# A minibinder against a bacterial DUF3135 protein

The surface this binder covers is built from helices. A long helix of the target displays a stripe of hydrophobic side chains bordered by acidic and polar ones, and neighbouring helices widen the patch. The target is a bacterial DUF3135 domain-containing protein, and the binder is a three-helix protein of 63 residues.

Target sequence: MQPHTKRQFSPDELSERARRHAMKSRENLQVASRLLELFPQILRSLKKSVSGKGARADREALIHPEYQSKVDQYIQVLGEGLEARIQFETHRMMLQAMQSQNAFHRVLQQKRFSNNPLK

Starting binder sequence: MRVFLSEEKIERYREFSEKLPRNSSSGRFIRLLLKMIRRYRKRGGKGKLEKDLKELTKVAQEW

Modelled complex:
């Protein structure tokens, strides 16, 4: 029967979760990078749709709802990537702490055997 | 006036940045992002974003 308390993740579970978070952050970065590459096209298209030219057309394109919507999409994708990156770093730190604790216990056990009276 | 991030996410990301190492790529990303948003809101949604967006992606590539 499982205890009623919440169980901590095993090292294998932490490693798999860290891997998933790393993949998610990388995928989101790739999507955001592709979105960023489209912004010059979007701005050029919006500049053509306004009647002005030069600096006025540039300003009208930059405040255009369609451009701002694409910037929002880009920031949302990167924000999700950031959150995944932080989760990856957190899971990696928990795994490292668990591994260090296990190594420490092995050293203590070796010291107990080594400290047996040999002379 | 909710440009880019909700107020909830802005506060959450600010809390993250307080806990992250100053030199971490995640911390630098958050500080750059929040500075960009604050500056953009102060300007009423005007001014260049392209340089800031490129810098955000560059910092994120260190993830």
């Amino acid at each position: 029967m499982q205890p009623h308390t919440k169980r901590q993740f095993s090292p294998d579970e932490l490693s798999e979760r860290a891997r998933r978070h790393a993949m998610k952050s990388r995928e989101n970065l790739q999507v955001a990078s592709r979105l960023l590459e489209l912004f010059p096209q979007i701005l050029r298209s919006l500049k053509k749709s306004v009647s002005g030219k030069g600096a006025r057309a540039d300003r009208e394109a930059l405040i255009h709802p369609e451009y701002q919507s694409k910037v929002d999409q880009y920031i949302q994708v990167l924000g999700e990537g950031l959150e995944a990156r932080i989760q990856f770093e957190t899971h990696r730190m928990m795994l490292q702490a668990m591994q260090s604790q296990n190594a420490f216990h092995r050293v203590l056990q070796q010291k107990r055997f080594s400290n047996n009276p040999l002379k | 006036m909710r440009v880019f991030l909700s107020e909830e996410k802005i506060e959450r990301y600010r809390e993250f940045s307080e806990k992250l190492p100053r030199n971490s790529s995640s911390g630098r990303f958050i500080r750059l992002l929040l500075k960009m948003i604050r500056r953009y809101r102060k300007r009423g949604g005007k001014g260049k974003l392209e340089k800031d967006l490129k810098e955000l992606t560059k910092v994120a590539q260190e993830w």

All structures and effects on binding described here are computer predictions, not measurements. Each variant carries one mutation and is compared with the parent, the best design up to that point.

## Binder helices 2 and 3

Leucine in place of Phe29, in binder helix 2, ranks worse, and the parent stays. The phenyl ring spans target Leu78 and Leu82, whereas leucine reaches only Leu82. New contacts appear elsewhere, but they do not seem to make up for the reduced coverage of the hydrophobic stripe.

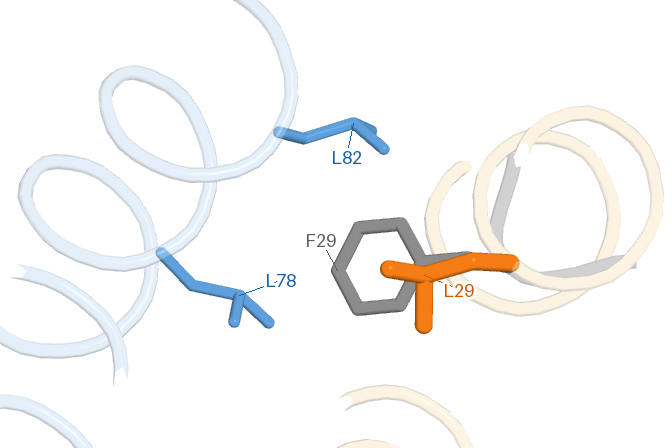
Leucine (orange) in place of binder Phe29 (gray), with target Leu78 and Leu82 (blue). Each close-up shows one of several predicted models, with close polar atoms joined by dashes; some don't hold up in repeat predictions, and the text doesn't count them.

Alanine in place of Lys46, in helix 3, ranks better and is carried forward. Lysine only grazes target Ile63, and alanine lies just as lightly against Leu62 and Ile63. The larger changes are nearby: binder Tyr40 gains a hydrogen bond to the target Leu62 backbone, while binder Leu49 and Glu50 meet target Tyr67 and Leu43, respectively. Removing a long, charged side chain may let this end settle, although binder Tyr13 loses its bond to the target Gly79 backbone.

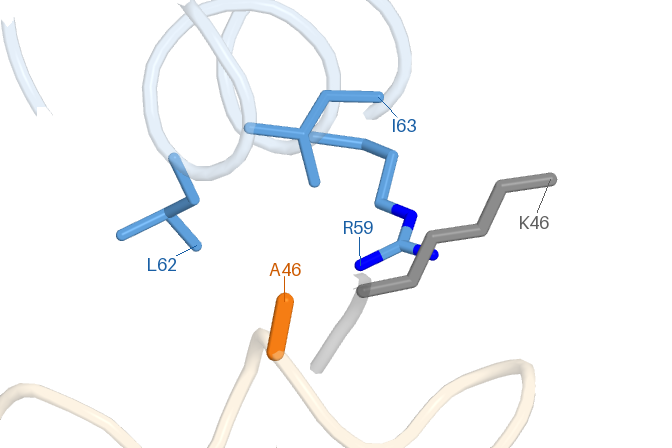
Alanine in place of binder Lys46, with target Arg59, Leu62 and Ile63.

## Helix 1 and the N-terminal loop

With tryptophan in place of Tyr13, in helix 1, predicted binding is much weaker, and the mutation is dropped. Tyrosine rests against target Leu82 and Glu83 and hydrogen-bonds to the latter. Tryptophan keeps that bond but leaves Leu82 for Gly79, and the whole binder shifts. The larger ring probably cannot fit where tyrosine sits.

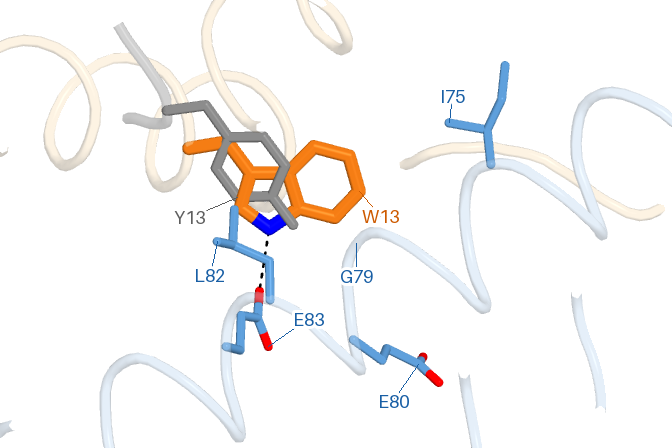
Tryptophan in place of binder Tyr13, with target Ile75, Gly79, Glu80, Leu82 and Glu83.

Glutamine in place of Leu5, in the N-terminal loop, ranks far worse and is discarded. Leucine covers target Ile75, while glutamine finds no lasting partner. The loop's contacts rearrange, with binder Phe4 losing target Val71. A polar amide is a poor match for isoleucine, so the loop has probably lost a hydrophobic anchor.

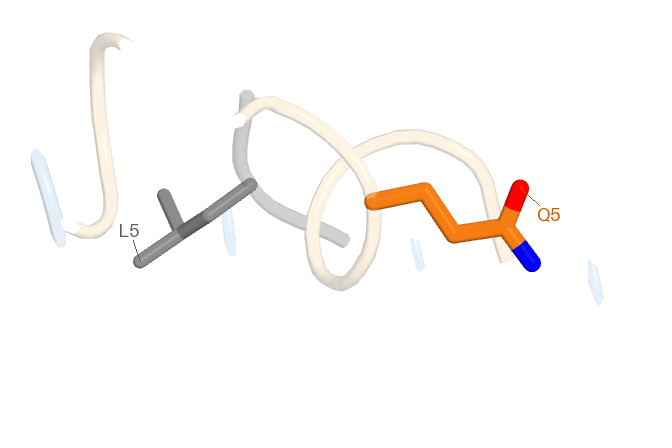
Glutamine in place of binder Leu5, with the old binder laid onto the new pose and no target residue near enough to draw.

## Along helix 3

Histidine in place of Thr57 is predicted to improve binding, and this variant becomes the parent. Threonine touches target Leu36 and hydrogen-bonds to Tyr74. Histidine keeps both interactions, extends the packing to target Ala32, Ser33 and Tyr74, and adds a hydrogen bond to Ser33. Its flat ring, with nitrogens that can donate or accept hydrogen bonds, seems well suited to this partly polar site. Elsewhere, binder Ala60 meets target Leu78, and the binder Leu53 backbone gives up its bond to target Tyr74.

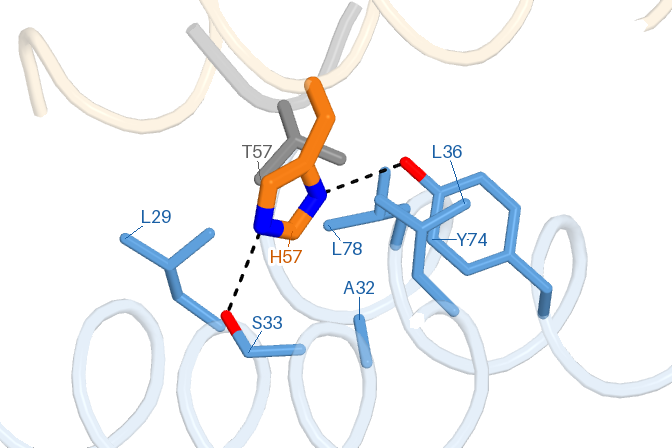
Histidine in place of binder Thr57, with target Ala32, Ser33, Leu36 and Tyr74 among the surrounding residues.

Phenylalanine in place of Leu49 ranks about the same, so leucine stays. The ring keeps leucine's contact with target Tyr67 and adds Val71, but binder Leu53 loses Val71. The extra bulk appears to redistribute the packing with no net gain.

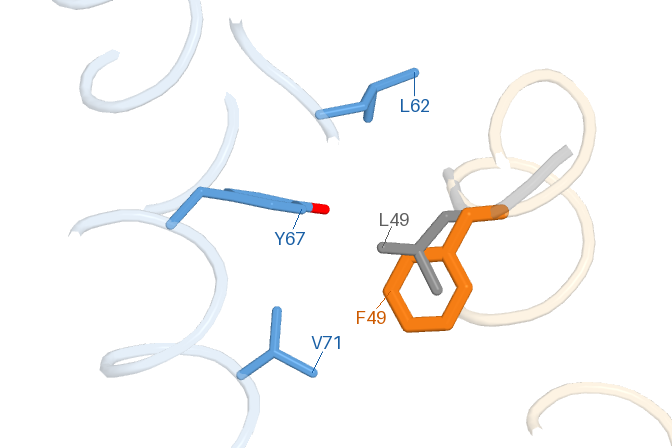
Phenylalanine in place of binder Leu49, with target Leu62, Tyr67 and Val71.

## Around the target's Glu83 and Glu89

Tryptophan in place of Tyr13, now in the parent carrying His57, underperforms by a wide margin in silico and is rejected. It again holds target Glu83 but abandons Leu82, this time lying against Ile75 and Gly79. Binder Phe4 and Leu33 lose target Val71 and Ile75, respectively, suggesting that the bulky ring unsettles the surrounding packing.

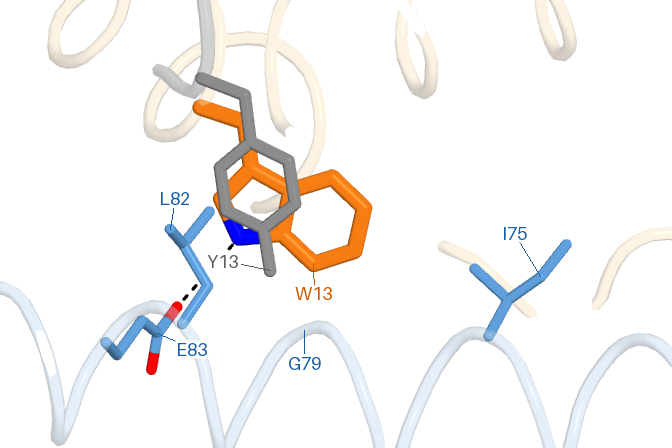
Tryptophan in place of binder Tyr13, with target Ile75, Gly79, Leu82 and Glu83.

Alanine in place of Ser26, in helix 2, leaves predicted binding essentially unchanged and is not kept. The serine's hydrogen bond to target Glu89 disappears, and alanine only brushes Leu82 and Ile86. A hydrogen bond at the edge of an interface competes with water, which may explain why this one counts for little.

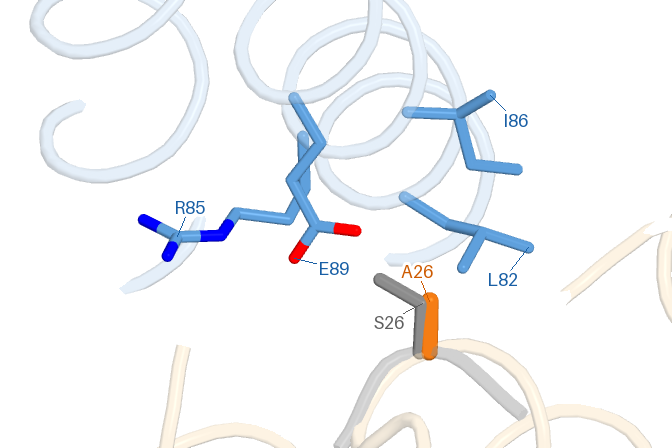
Alanine in place of binder Ser26, with target Leu82, Arg85, Ile86 and Glu89.

Lysine in place of Tyr13 is predicted to impair binding severely, so tyrosine remains. Lysine forms a salt bridge with target Glu83 but loses the packing against Leu82. Lysine and tryptophan thus both engage the glutamate and both miss the leucine, which suggests that the fit of the tyrosine ring matters more than the polar link alone.

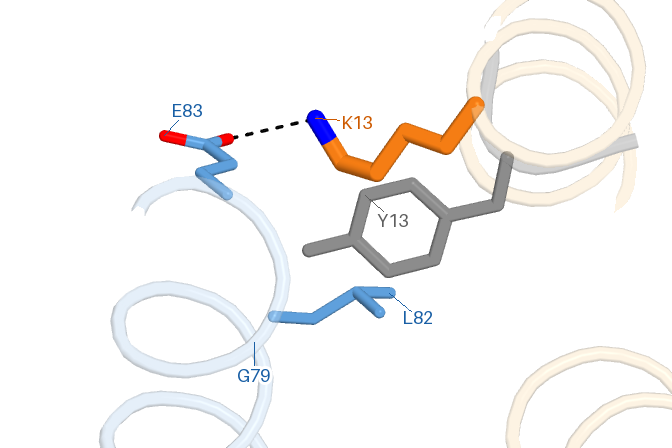
Lysine in place of binder Tyr13, with target Gly79, Leu82 and Glu83.

Lysine in place of Arg12, in helix 1, ranks level with the parent, which is retained. Both side chains form a salt bridge with target Glu83, so either positive group seems to serve.

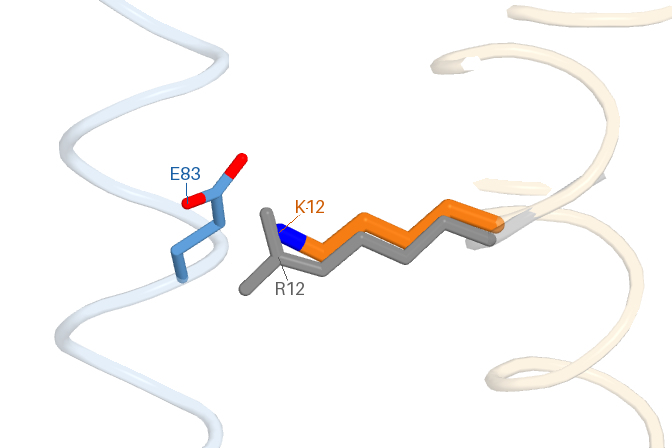
Lysine in place of binder Arg12, with target Glu83.

Isoleucine in place of Phe16, also in helix 1, makes no appreciable difference to predicted binding and is not adopted. The ring lies against target Ile86, which isoleucine scarcely reaches. Close packing by this residue appears dispensable.

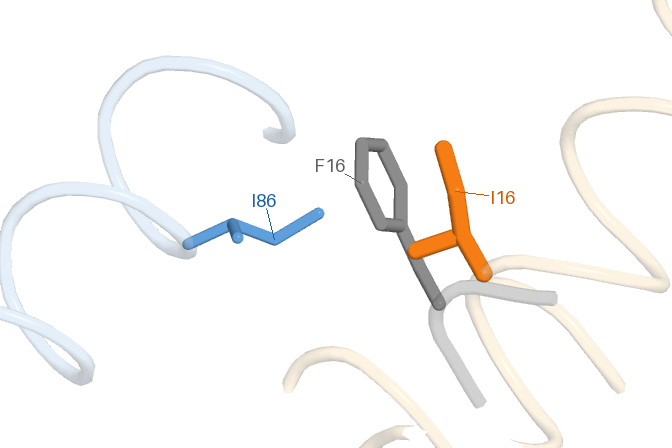
Isoleucine in place of binder Phe16, with target Ile86.

## The binder's termini

Valine in place of Trp63, at the C-terminus, ranks much like the parent, and tryptophan stays. The large ring covers target Leu78, Gly81, Leu82 and Arg85. Valine retains only the Arg85 contact and the backbone hydrogen bond to that residue. The contacts do not explain why so large a loss costs so little.

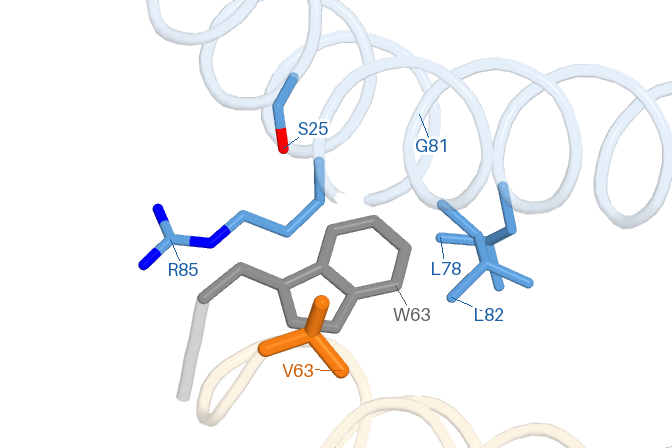
Valine in place of binder Trp63, with target Ser25, Leu78, Gly81, Leu82 and Arg85.

Lysine in place of Phe4, in the N-terminal loop, makes predicted binding far weaker and is set aside. Phenylalanine lies over target Val71 and Asp72, and its backbone hydrogen-bonds to Asp72. Lysine still touches Asp72 but forms no salt bridge, and it loses both Val71 and the backbone bond. Binder Tyr40 also loses its hydrogen bonds to target Leu62 and Gln68. Despite the nearby acid, this site seems to favor a hydrophobic group.

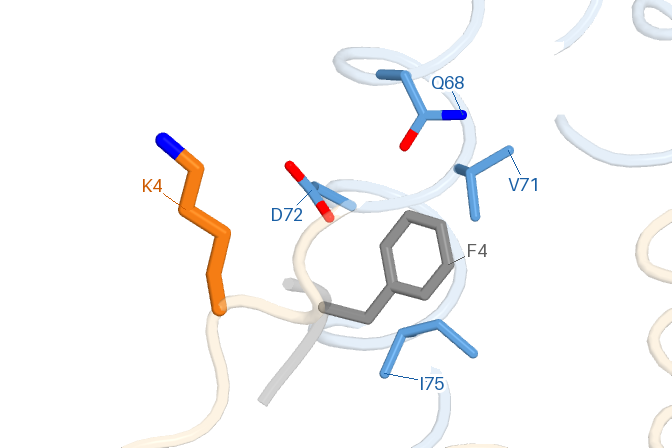
Lysine in place of binder Phe4, with target Gln68, Val71, Asp72 and Ile75.

## Side chains around the rim

Isoleucine in place of Leu20, in the loop after helix 1, ranks on a par with the parent and is not taken up. Both isomers contact target Ile86, so the position of the branch seems unimportant.

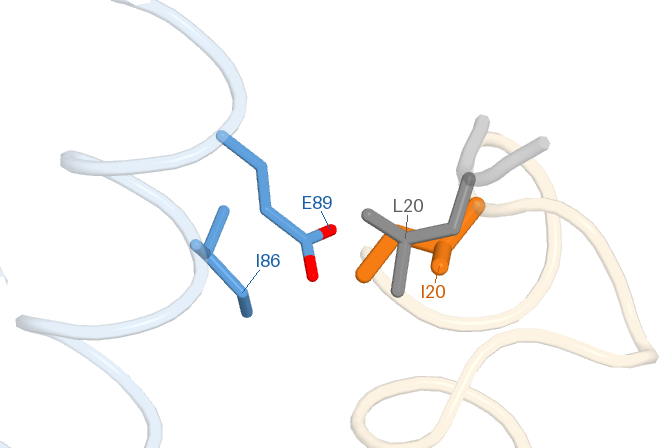
Isoleucine in place of binder Leu20, with target Ile86 and Glu89.

With arginine in place of Glu50, in helix 3, predicted binding holds steady, and the parent stands. Glutamate leans on target Leu43, and arginine touches both Leu43 and Leu62. Neither forms a salt bridge with the target, so the contact probably relies on the carbon portion of the side chain, whatever its charge.

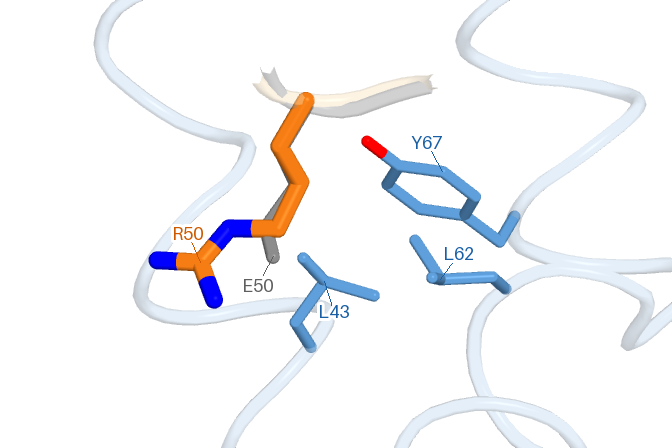
Arginine in place of binder Glu50, with target Leu43, Leu62 and Tyr67.

Alanine in place of Ser24, in the loop before helix 2, is neutral in silico and is not carried forward. Serine only just reaches target Glu89, and alanine has no persistent contact, so there is apparently little to lose.

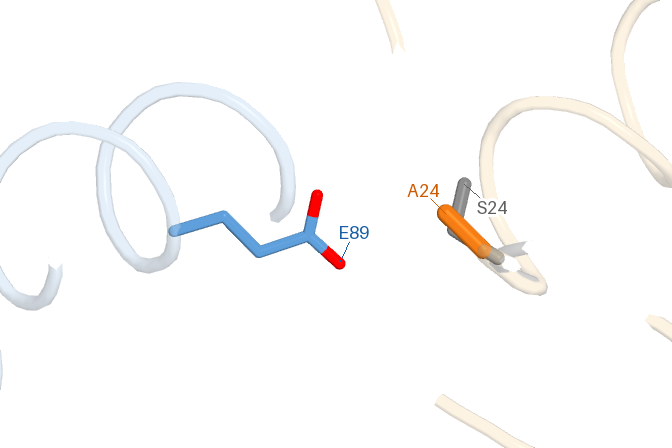
Alanine in place of binder Ser24, with target Glu89.

## Over the hydrophobic stripe

Methionine in place of Ile30, in helix 2, ranks about even, leaving the parent unchanged. Either side chain supplies a nonpolar surface for target Leu82. Binder Tyr13 loses its hydrogen bond to target Glu83 at no evident cost, another sign that this bond is not tyrosine's main contribution.

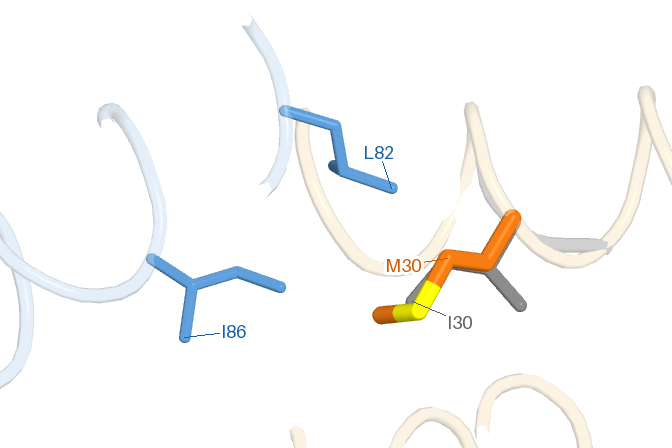
Methionine in place of binder Ile30, with target Leu82 and Ile86.

Alanine in place of Phe4 underperforms in silico, and phenylalanine is retained. The backbone hydrogen bond to target Asp72 survives, but the packing against Val71 and Asp72 is gone. Alanine and lysine both lose Val71, which points to the ring's coverage of that residue as important. Keeping the backbone bond may be why alanine's penalty is the milder one.

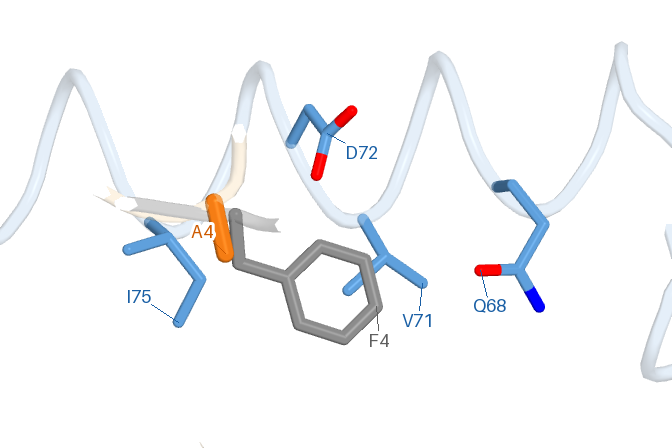
Alanine in place of binder Phe4, with target Gln68, Val71, Asp72 and Ile75.

## The resulting design

The best design has alanine in place of Lys46 and histidine in place of Thr57. It ranks far better than the starting binder, and its interface is predicted with confidence.

Final binder sequence: MRVFLSEEKIERYREFSEKLPRNSSSGRFIRLLLKMIRRYRKRGGAGKLEKDLKELHKVAQEW

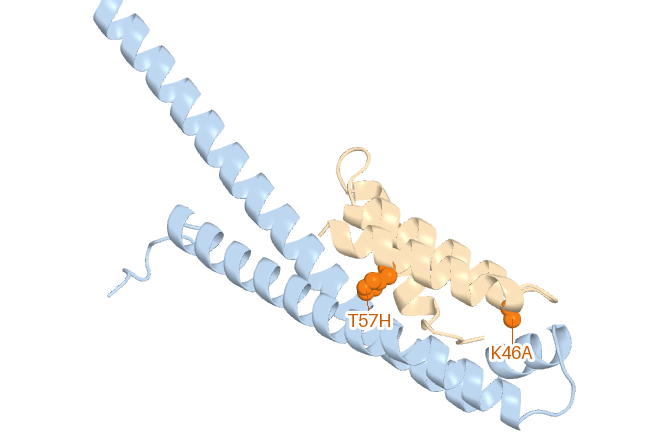
The whole final complex, with the target in pale blue, the binder in pale orange and the mutated side chains, Ala46 and His57, as orange spheres.

## What this target wants from a binder

The predictions favor well-fitted hydrophobic coverage of target Val71, Ile75, Leu78 and Leu82. On the binder, that means an aromatic ring at position 4, a nonpolar side chain such as leucine at 5, tyrosine at 13 and phenylalanine at 29. In helix 3 they favor a small residue at 46 and histidine at 57, where it can both pack and hydrogen-bond with target Ser33 and Tyr74. Binder Leu33, Tyr40 and Leu53 also sit in the modelled interface, but their own side chains are untested.

Binder positions 12, 16, 20, 24, 26, 30, 49, 50 and 63 each tolerate the substitution tried, without a predicted gain. The changes to avoid are smaller side chains at 4 or 29, a polar one at 5, tryptophan at 13, and lysine at 4 or 13. In these predictions, a positive charge beside one of the target's acids does not make up for the loss of a well-seated ring.